The target is a mannose-1-phosphate guanyltransferase C-terminal domain-containing protein from Ecdysozoa.

Target sequence: MCDEFDVIFRNPWLFQIDPTAKIGPNVSVGAKARIAAGVRVRESIVLAEAIINEHACVLHSVIGWRSVVGAWARVEGTPVSPNPNIPFAKLDNKPLFNIDGRLNPSLTILGSDVHVPAETVILNSIVLPYKELTASYKNQIIL

Starting antibody Fv, numbered sequentially along each chain: VH: QVQLVQSGAEVKKPGASVKVSCKAFGYKFDYRRVHWVRQAPGQGLEWVGWIYMYVDRTNYAQKFQGRVTMTRDTSISTAYMELSRLRSDDTAVYYCARGKDGGSNGFIWGQGTMVTVSS VL: DIQMTQSPSSVSASVGDRVTIACRASESILLGLNWYQQRPGKAPQLLIYAASNLESGVPSRFSGSGSGTDFTLTINSLQPEDFATYYCQQDAGSSRTFGGGTKLEIK

Computed backbone of the complex, before any changes:
């Protein structure tokens, strides 16, 4: 993603990103995304036309196209520290699931057209497209 | 807990339009989609489409594309479905539905609105 | 669109019987299947979500199983209030398609 903030400044798009929102560091915001008042976004990719409602928190996550994060929700992953001196093909493979069958900590990834309810927590989880979530989830793949 | 209350029964002639309302009671800021599902007499359930209440987005089943329009009035927590160029095979009960809060991906349903299309 | 095929279309059974209803998706929907009960003249009501999770307030005699394309609703020890029509529904795609329904009638 190139200069998403440039797209915002080329437009009277202050209403797409509320002035009270705190964005960054290391955030990419896709075209026509809307970020409401009091939102915090860090270390995340917000894809095109996603909507992040009031006071939500998005950390170490990918928010899929057209997905909607409810007010006061937290969508949070666990950071992975990249080493640019190690080629991707030579990285140690870690199991996707631990021995308890839960997803190991990683980025949280929401597919396209996902709805996260207000006042919920999505932690270290992968959500397939088109899901309207109903509760908080931790270390799960939501099919 | 959210409740969905729909407008009353309608009788229409072929070629007319009908607009059904669905008012939500419960949480004031409901970002969920409102779905519309119809059921012709003695028949199964047929999904018509959805609209977000607080986001300007809709999605219509291909069968209804061009004849259905979904709108909302957020000030009164009400969604609307309008079906135009009515035919006799549009006679059905029209339900609004929404994803249930907490622990569930399924719908809670309005009481249904009977729309009868007859000459 | 994901097509949902439900069988049988009707079942005659007695109080106390065990009944199973099948639902098949035209492509994998993983666990994205819900079951509804509809009494005559009433709106459908959610029984089971995500293939096997019982909705709050639903009696434990109801159970769901399956994943991918093949799913089953089981009702153990039928009660008089269980005679209704049952629908499966997918929520894996952009739409929300339903099975054709199964009418459960008292014998």
């Amino acid at each position: 993603m190139c200069d998403e903030f440039d797209v915002i400044f080329r437009n009277p798009w202050l209403f797409q990103i509320d002035p009270t929102a705190k964005i960054g560091p290391n955030v990419s915001v896709g075209a026509k995304a809307r970020i409401a008042a009091g939102v915090r976004v860090r270390e995340s990719i917000v894809l095109a036309e996603a909507i992040i409602n009031e006071h939500a928190c998005v950390l170490h996550s990918v928010i899929g196209w057209r997905s909607v994060v409810g007010a006061w929700a937290r969508v949070e992953g666990t950071p992975v520290s990249p080493n640019p001196n190690i080629p991707f093909a030579k990285l140690d493979n870690k199991p996707l699931f631990n021995i308890d069958g839960r997803l190991n900590p990683s980025l949280t990834i929401l597919g396209s057209d996902v709805h996260v309810p207000a006042e919920t927590v999505i932690l270290n989880s992968i959500v397939l497209p088109y899901k309207e979530l109903t509760a908080s989830y931790k270390n799960q793949i939501i099919l | 807990q959210v409740q969905l209350v729909q407008s009353g029964a309608e009788v229409k002639k072929p070629g007319a339009s009908v607009k059904v309302s669905c008012k939500a009671f419960g949480y004031k800021f409901d970002y969920r989609r409102v779905h519309w599902v119809r059921q012709a007499p003695g028949q199964g359930l047929e999904w018509v489409g959805w609209i977000y209440m607080y986001v300007d987005r809709t999605n219509y089943a291909q069968k209804f594309q061009g004849r259905v329009t979904m709108t909302r009035d957020t000030s009164i927590s009400t969604a609307y479905m309008e079906l135009s160029r009515l035919r006799s095979d549009d006679t059905a009960v029209y339900y609004c539905a929404r994803g249930k809060d907490g622990g569930s991906n399924g719908f809670i349903w309005g009481q249904g609105t009977m729309v009868t299309v007859s000459s | 669109d994901i097509q949902m095929t439900q069988s049988p279309s009707s079942v005659s059974a007695s109080v106390g019987d065990r009944v199973t209803i099948a639902c098949r998706a035209s492509e994998s929907i993983l666990l994205g299947l819900n079951w509804y009960q509809q009494r005559p003249g009433k709106a459908p009501q959610l029984l089971i979500y995500a293939a096997s999770n019982l909705e709050s307030g639903v009696p434990s005699r109801f159970s769901g199983s399956g994943s991918g394309t093949d799913f089953t609703l089981t009702i153990n020890s039928l009660q008089p209030e269980d005679f209704a029509t049952y629908y499966c529904q997918q929520d894996a795609g952009s739409s929300r398609t339903f099975g054709g329904g199964t009418k459960l009638e008292i014998k």

All structures and binding effects described here are predicted by computation, and none has been measured in the laboratory.

The first design makes the replacement light Leu31→Lys in CDR-L1, where the leucine rests against target Leu143. It is predicted to be deleterious, and the starting antibody remains the current lead. No reliable binding pose emerges; a charged lysine is probably a poor partner for the target's nonpolar side chain.

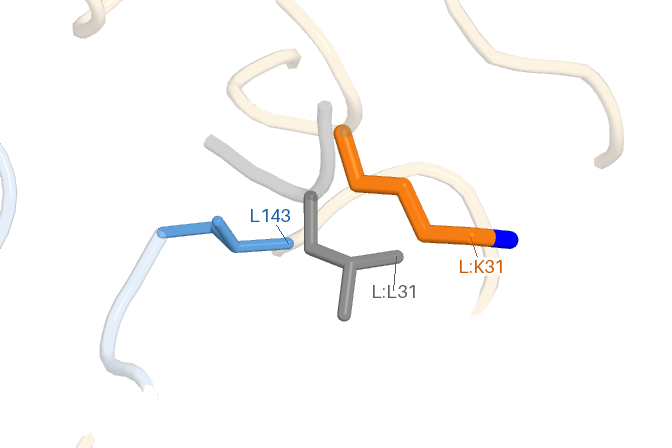
Light Leu31→Lys beside target Leu143, with the old side chain in gray, the new one in orange and the target in blue. In every panel, a dashed line is a polar contact in that particular model; the text follows the consensus of the predictions, so the two can differ.

Heavy Arg57→His in CDR-H2 is next paired with heavy Ser104→Asp in CDR-H3. The arginine hydrogen-bonds to the backbone of target Glu49 and Arg66 and lies against target Ile51 and Arg66, while the serine's backbone bonds to target Thr134. The pair is predicted to be strongly deleterious. The antibody cannot be placed with confidence, perhaps because histidine lacks arginine's reach, although either replacement could be responsible.

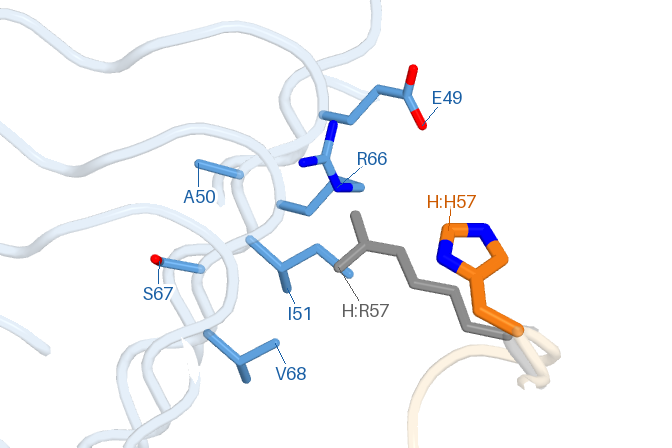
Heavy Arg57→His, overlaid on the earlier pose, near target Glu49, Ile51 and Arg66.

Another design combines heavy Arg57→Met, heavy Lys100→Ser and light Ala92→Tyr. The arginine bonds to the target backbone as above, whereas the lysine only grazes target Thr134 and the alanine target Pro129, Tyr130 and Lys131. A strongly deleterious effect is predicted, with no dependable pose. Methionine cannot donate arginine's side-chain hydrogen bonds, and tyrosine may crowd CDR-L3.

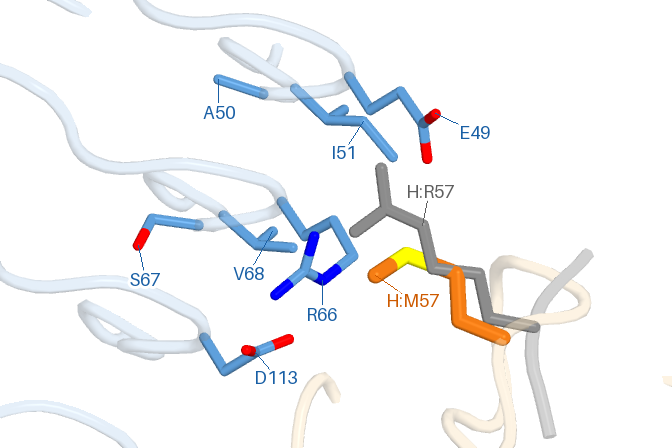
Heavy Arg57→Met near target Glu49, Ile51, Arg66 and Asp113.

Heavy Phe29→Asp and heavy Val34→Thr alter two CDR-H1 residues that have no persistent contact with the target. The combination is predicted to be neutral and is not retained. Heavy Asp29 meets target Ala118 and hydrogen-bonds to its backbone, and light Arg96 gains a salt bridge to target Glu132, but heavy Tyr31 leaves target Ala71. The gains may be offset by that loss and the cost of shielding aspartate from water.

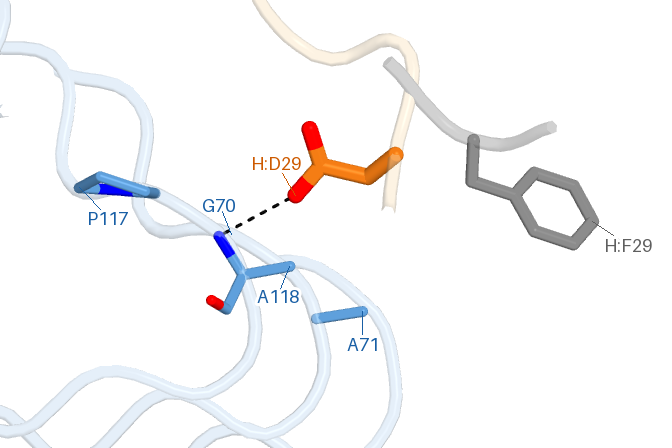
Heavy Phe29→Asp near target Ala71, Pro117 and Ala118.

Three basic heavy-chain residues change together in Arg32→Gln, Arg33→His and Lys100→Asp. Heavy Arg32 leans on target His115, heavy Arg33 forms a salt bridge with target Glu132 and bonds to the backbone of target Asp113, and the lysine brushes target Thr134. This design is predicted to be highly deleterious, and its pose is uncertain. Removing positive charge near two acidic target residues is a plausible cause.

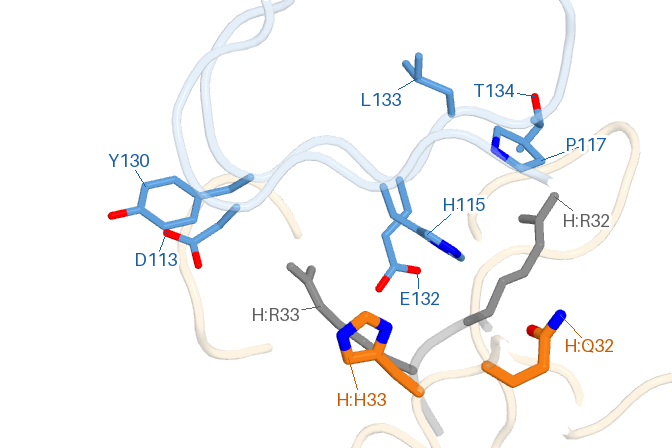
Heavy Arg32→Gln and Arg33→His near target Asp113, His115 and Glu132.

Heavy Arg57→Gln is then joined by heavy Gly102→Asn and light Asp91→Trp. Alongside the arginine's bonds to target Glu49 and Arg66, the glycine makes a backbone-to-backbone bond with target Thr134, and the aspartate holds target Lys131 through a salt bridge and a backbone hydrogen bond. The predicted effect is strongly deleterious. No pose is trustworthy, and with three polar attachments altered at once, their contributions cannot be separated.

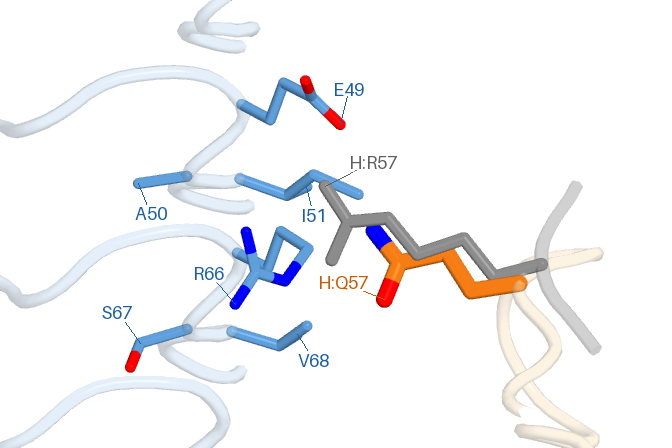
Heavy Arg57→Gln near target Glu49, Ile51 and Arg66.

Heavy Arg33→Gln and heavy Ser104→Tyr replace, respectively, a partner of target Asp113 and Glu132 and a partner of target Thr134. Together they are predicted to be severely deleterious, leaving no well-defined complex. Neutral glutamine cannot preserve the salt bridge, and a large ring may distort CDR-H3.

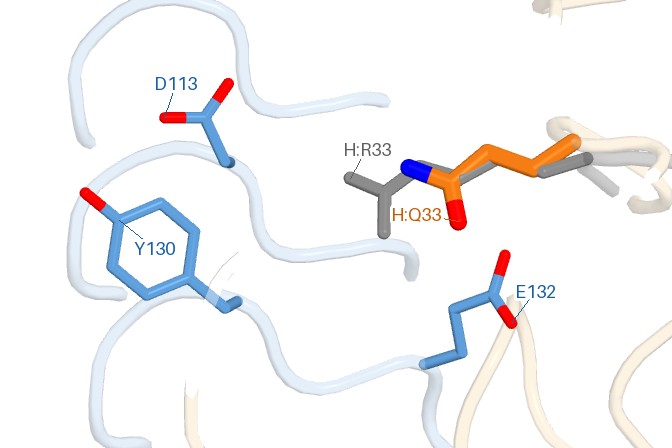
Heavy Arg33→Gln, overlaid on the earlier pose, near target Asp113, Tyr130 and Glu132.

The next design carries heavy Asn105→Asp, light Leu31→Ile and light Gly93→Ser. The asparagine skims target Glu132, Leu133 and Thr134, the leucine contacts target Leu143, and the glycine just reaches target Tyr130. Although chemically modest, the set is predicted to be strongly deleterious. Without a reliable pose, contacts offer no explanation, though repulsion between the aspartate and target Glu132 is possible.

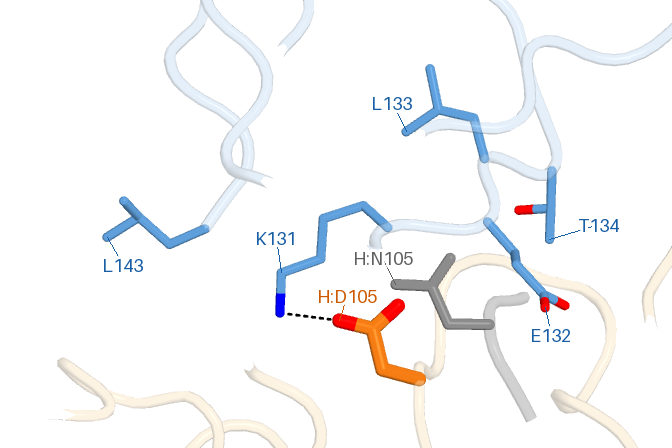
Heavy Asn105→Asp near target Lys131, Glu132, Thr134 and Leu143.

Aliphatic side chains enter the heavy chain through Tyr31→Ile, Tyr52→Leu and Arg57→Ile. Heavy Tyr31 sits against target Asn53, Ala71 and His115, heavy Tyr52 against target Val68, and heavy Arg57 against target Ile51 and Arg66. These replacements are predicted to be highly deleterious, and no convincing pose results. The shorter, branched side chains may reproduce neither the aromatic surfaces nor the arginine's hydrogen bonds.

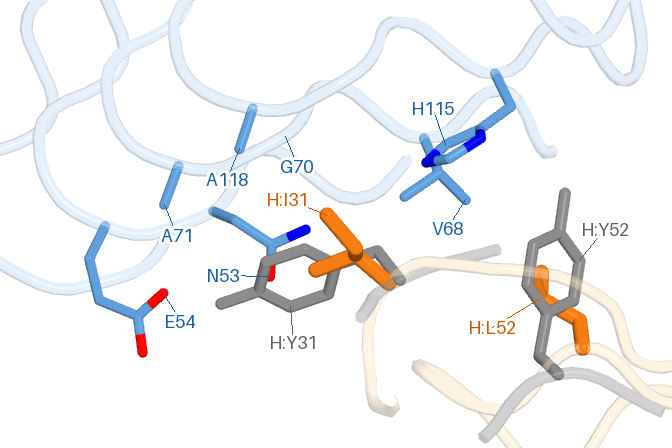
Heavy Tyr31→Ile and Tyr52→Leu, overlaid on the earlier pose, near target Asn53, Val68, Ala71 and His115.

Heavy Arg32→Tyr, heavy Asn105→Trp and light Asp91→His are introduced together. The arginine contacts target His115, the asparagine lightly meets target Glu132 through Thr134, and the aspartate pairs with target Lys131. The design is predicted to be beneficial and becomes the current lead. In a shifted pose, heavy Tyr32 lies against target Glu132 and Thr134, while heavy Trp105 contacts target Leu143 and hydrogen-bonds to its backbone. Light His91 keeps the backbone bond to target Lys131 without the salt bridge. Heavy Trp50 also reaches target Tyr130, and heavy Arg57 loses its bond to target Glu49. The added aromatic surface may outweigh the losses, but no single replacement can be credited.

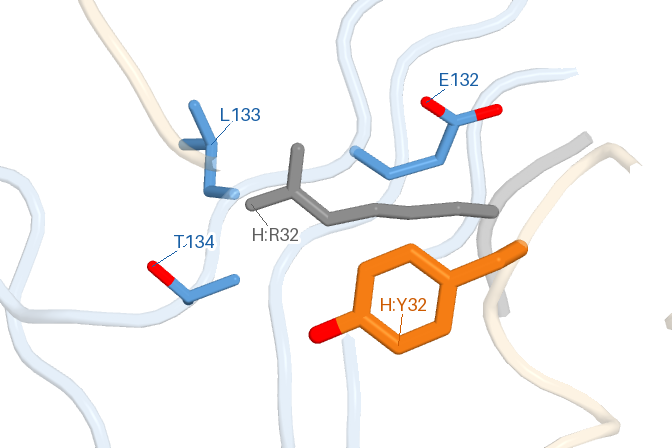
Heavy Arg32→Tyr near target Glu132, Leu133 and Thr134, with the old binder overlaid on the new pose.

On this background, the heavy chain receives Arg57→Ser, Gly102→Pro and Gly103→Lys. The arginine now bridges to target Asp113 while lying against the like-charged target Arg66; heavy Gly102 grazes target Glu132, and heavy Gly103 has no stable contact. The result is predicted to be strongly deleterious, with the pose unresolved. Loss of the salt bridge and reduced backbone freedom in CDR-H3 could both contribute.

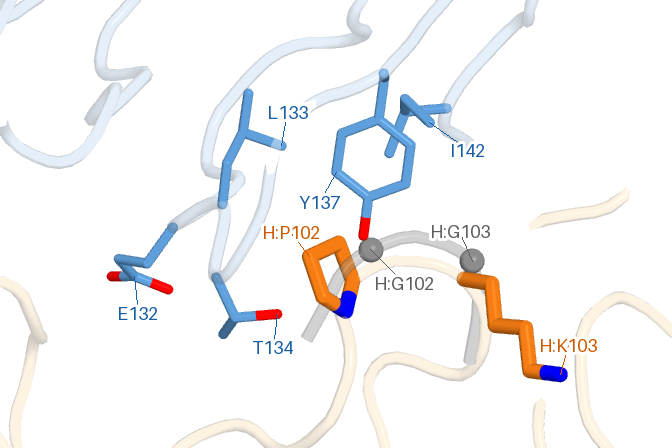
Heavy Gly102→Pro and Gly103→Lys near target Glu132, Thr134, Tyr137 and Ile142.

Heavy Gly99→Leu and heavy Asp101→Pro also modify CDR-H3 of the current lead. The glycine has no lasting target contact, and the aspartate hydrogen-bonds to target Thr134. A beneficial effect is predicted, and both replacements are carried forward. The pose moves again: heavy Leu99 settles against target Glu132 and Thr134, while the proline only brushes the latter. Heavy Lys28 gains a salt bridge to target Glu119, and heavy Tyr31 trades target His115 and Pro117 for Ala118 and Glu119. Leucine may fill unused space while proline stiffens the loop, though neither is tested alone.

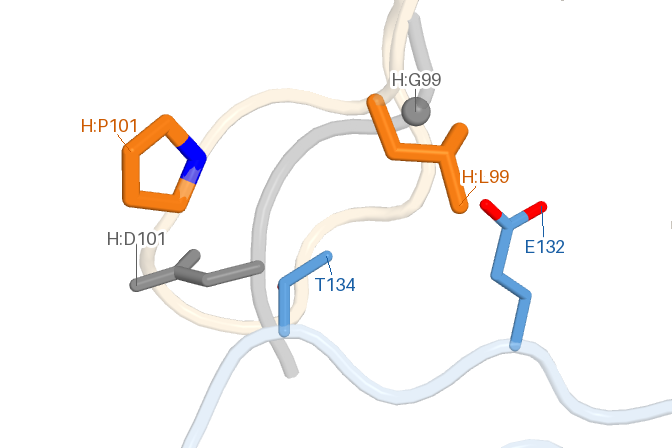
Heavy Gly99→Leu and Asp101→Pro near target Glu132 and Thr134, with the old binder overlaid on the new pose.

Heavy Tyr52→Ser removes a CDR-H2 ring that contacts target Val68 and His115. This single replacement is predicted to be beneficial and joins the current lead. The serine makes no consistent target contact, so the contacts do not explain the gain; the ring may have been cramped in the shifted pose.

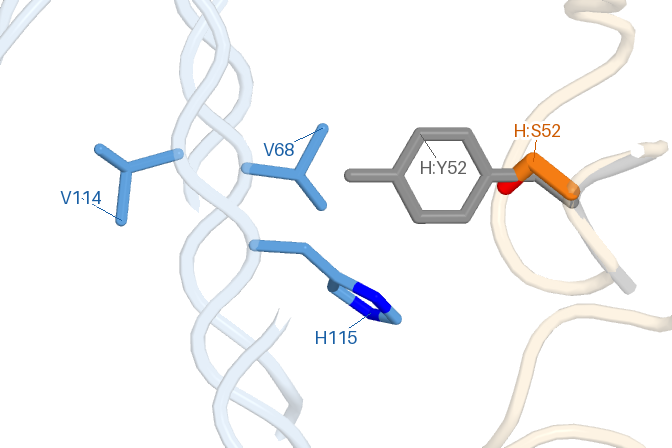
Heavy Tyr52→Ser near target Val68, Val114 and His115.

Heavy His35→Arg changes a CDR-H1 residue that hydrogen-bonds to target Glu132. Relative to the current lead, it is predicted to be deleterious and is not kept. The new arginine forms a salt bridge with that glutamate, but heavy Arg33 loses its own, and heavy Trp105 loses its bond to the glutamate's backbone. Despite new hydrogen bonds elsewhere, two arginines competing for one carboxylate appear to be unfavorable.

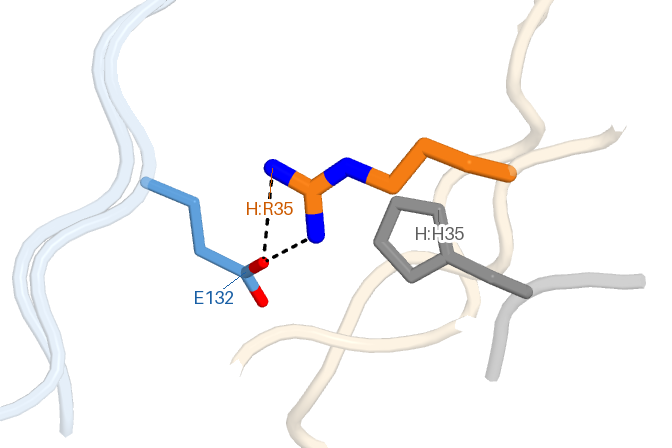
Heavy His35→Arg beside target Glu132.

The best design overall carries heavy Arg32→Tyr, Tyr52→Ser, Gly99→Leu, Asp101→Pro and Asn105→Trp, with light Asp91→His. Its interface is modelled with confidence, and the combined replacements are predicted to be strongly beneficial relative to the start.

Final sequence: VH: QVQLVQSGAEVKKPGASVKVSCKAFGYKFDYYRVHWVRQAPGQGLEWVGWISMYVDRTNYAQKFQGRVTMTRDTSISTAYMELSRLRSDDTAVYYCARLKPGGSWGFIWGQGTMVTVSS VL: DIQMTQSPSSVSASVGDRVTIACRASESILLGLNWYQQRPGKAPQLLIYAASNLESGVPSRFSGSGSGTDFTLTINSLQPEDFATYYCQQHAGSSRTFGGGTKLEIK

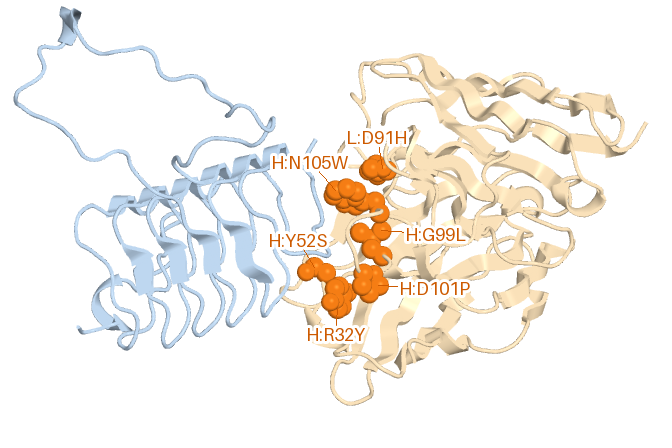
The final complex, with the target in pale blue, the binder in pale orange and side chains that differ from the start as orange spheres.

The predictions favor a binder that closely engages target Tyr130 through Thr134. Target Glu132 is best served by one arginine, at heavy 33, and a hydrogen-bonding histidine at heavy 35. The backbone of heavy Lys100, Gly102 and Gly103 bonds to target Thr134, while light His91 and Arg96 bond to target Lys131 and Tyr130. Leucine at heavy 99 and aromatic rings at heavy 32 and 105 add packing, although each is favored only as part of a group. Elsewhere, heavy Lys28 and Tyr31 engage target Glu119, heavy Arg57 reaches the backbone of target Glu49 and Arg66, and serine is preferred to tyrosine at heavy 52 in the later pose.

The predictions argue directly against lysine at light 31 and a second arginine at heavy 35. Every design that replaces heavy Arg33, Arg57, Gly102 or Ser104 also fares much worse, always in the company of other replacements, so keeping these residues is the cautious choice.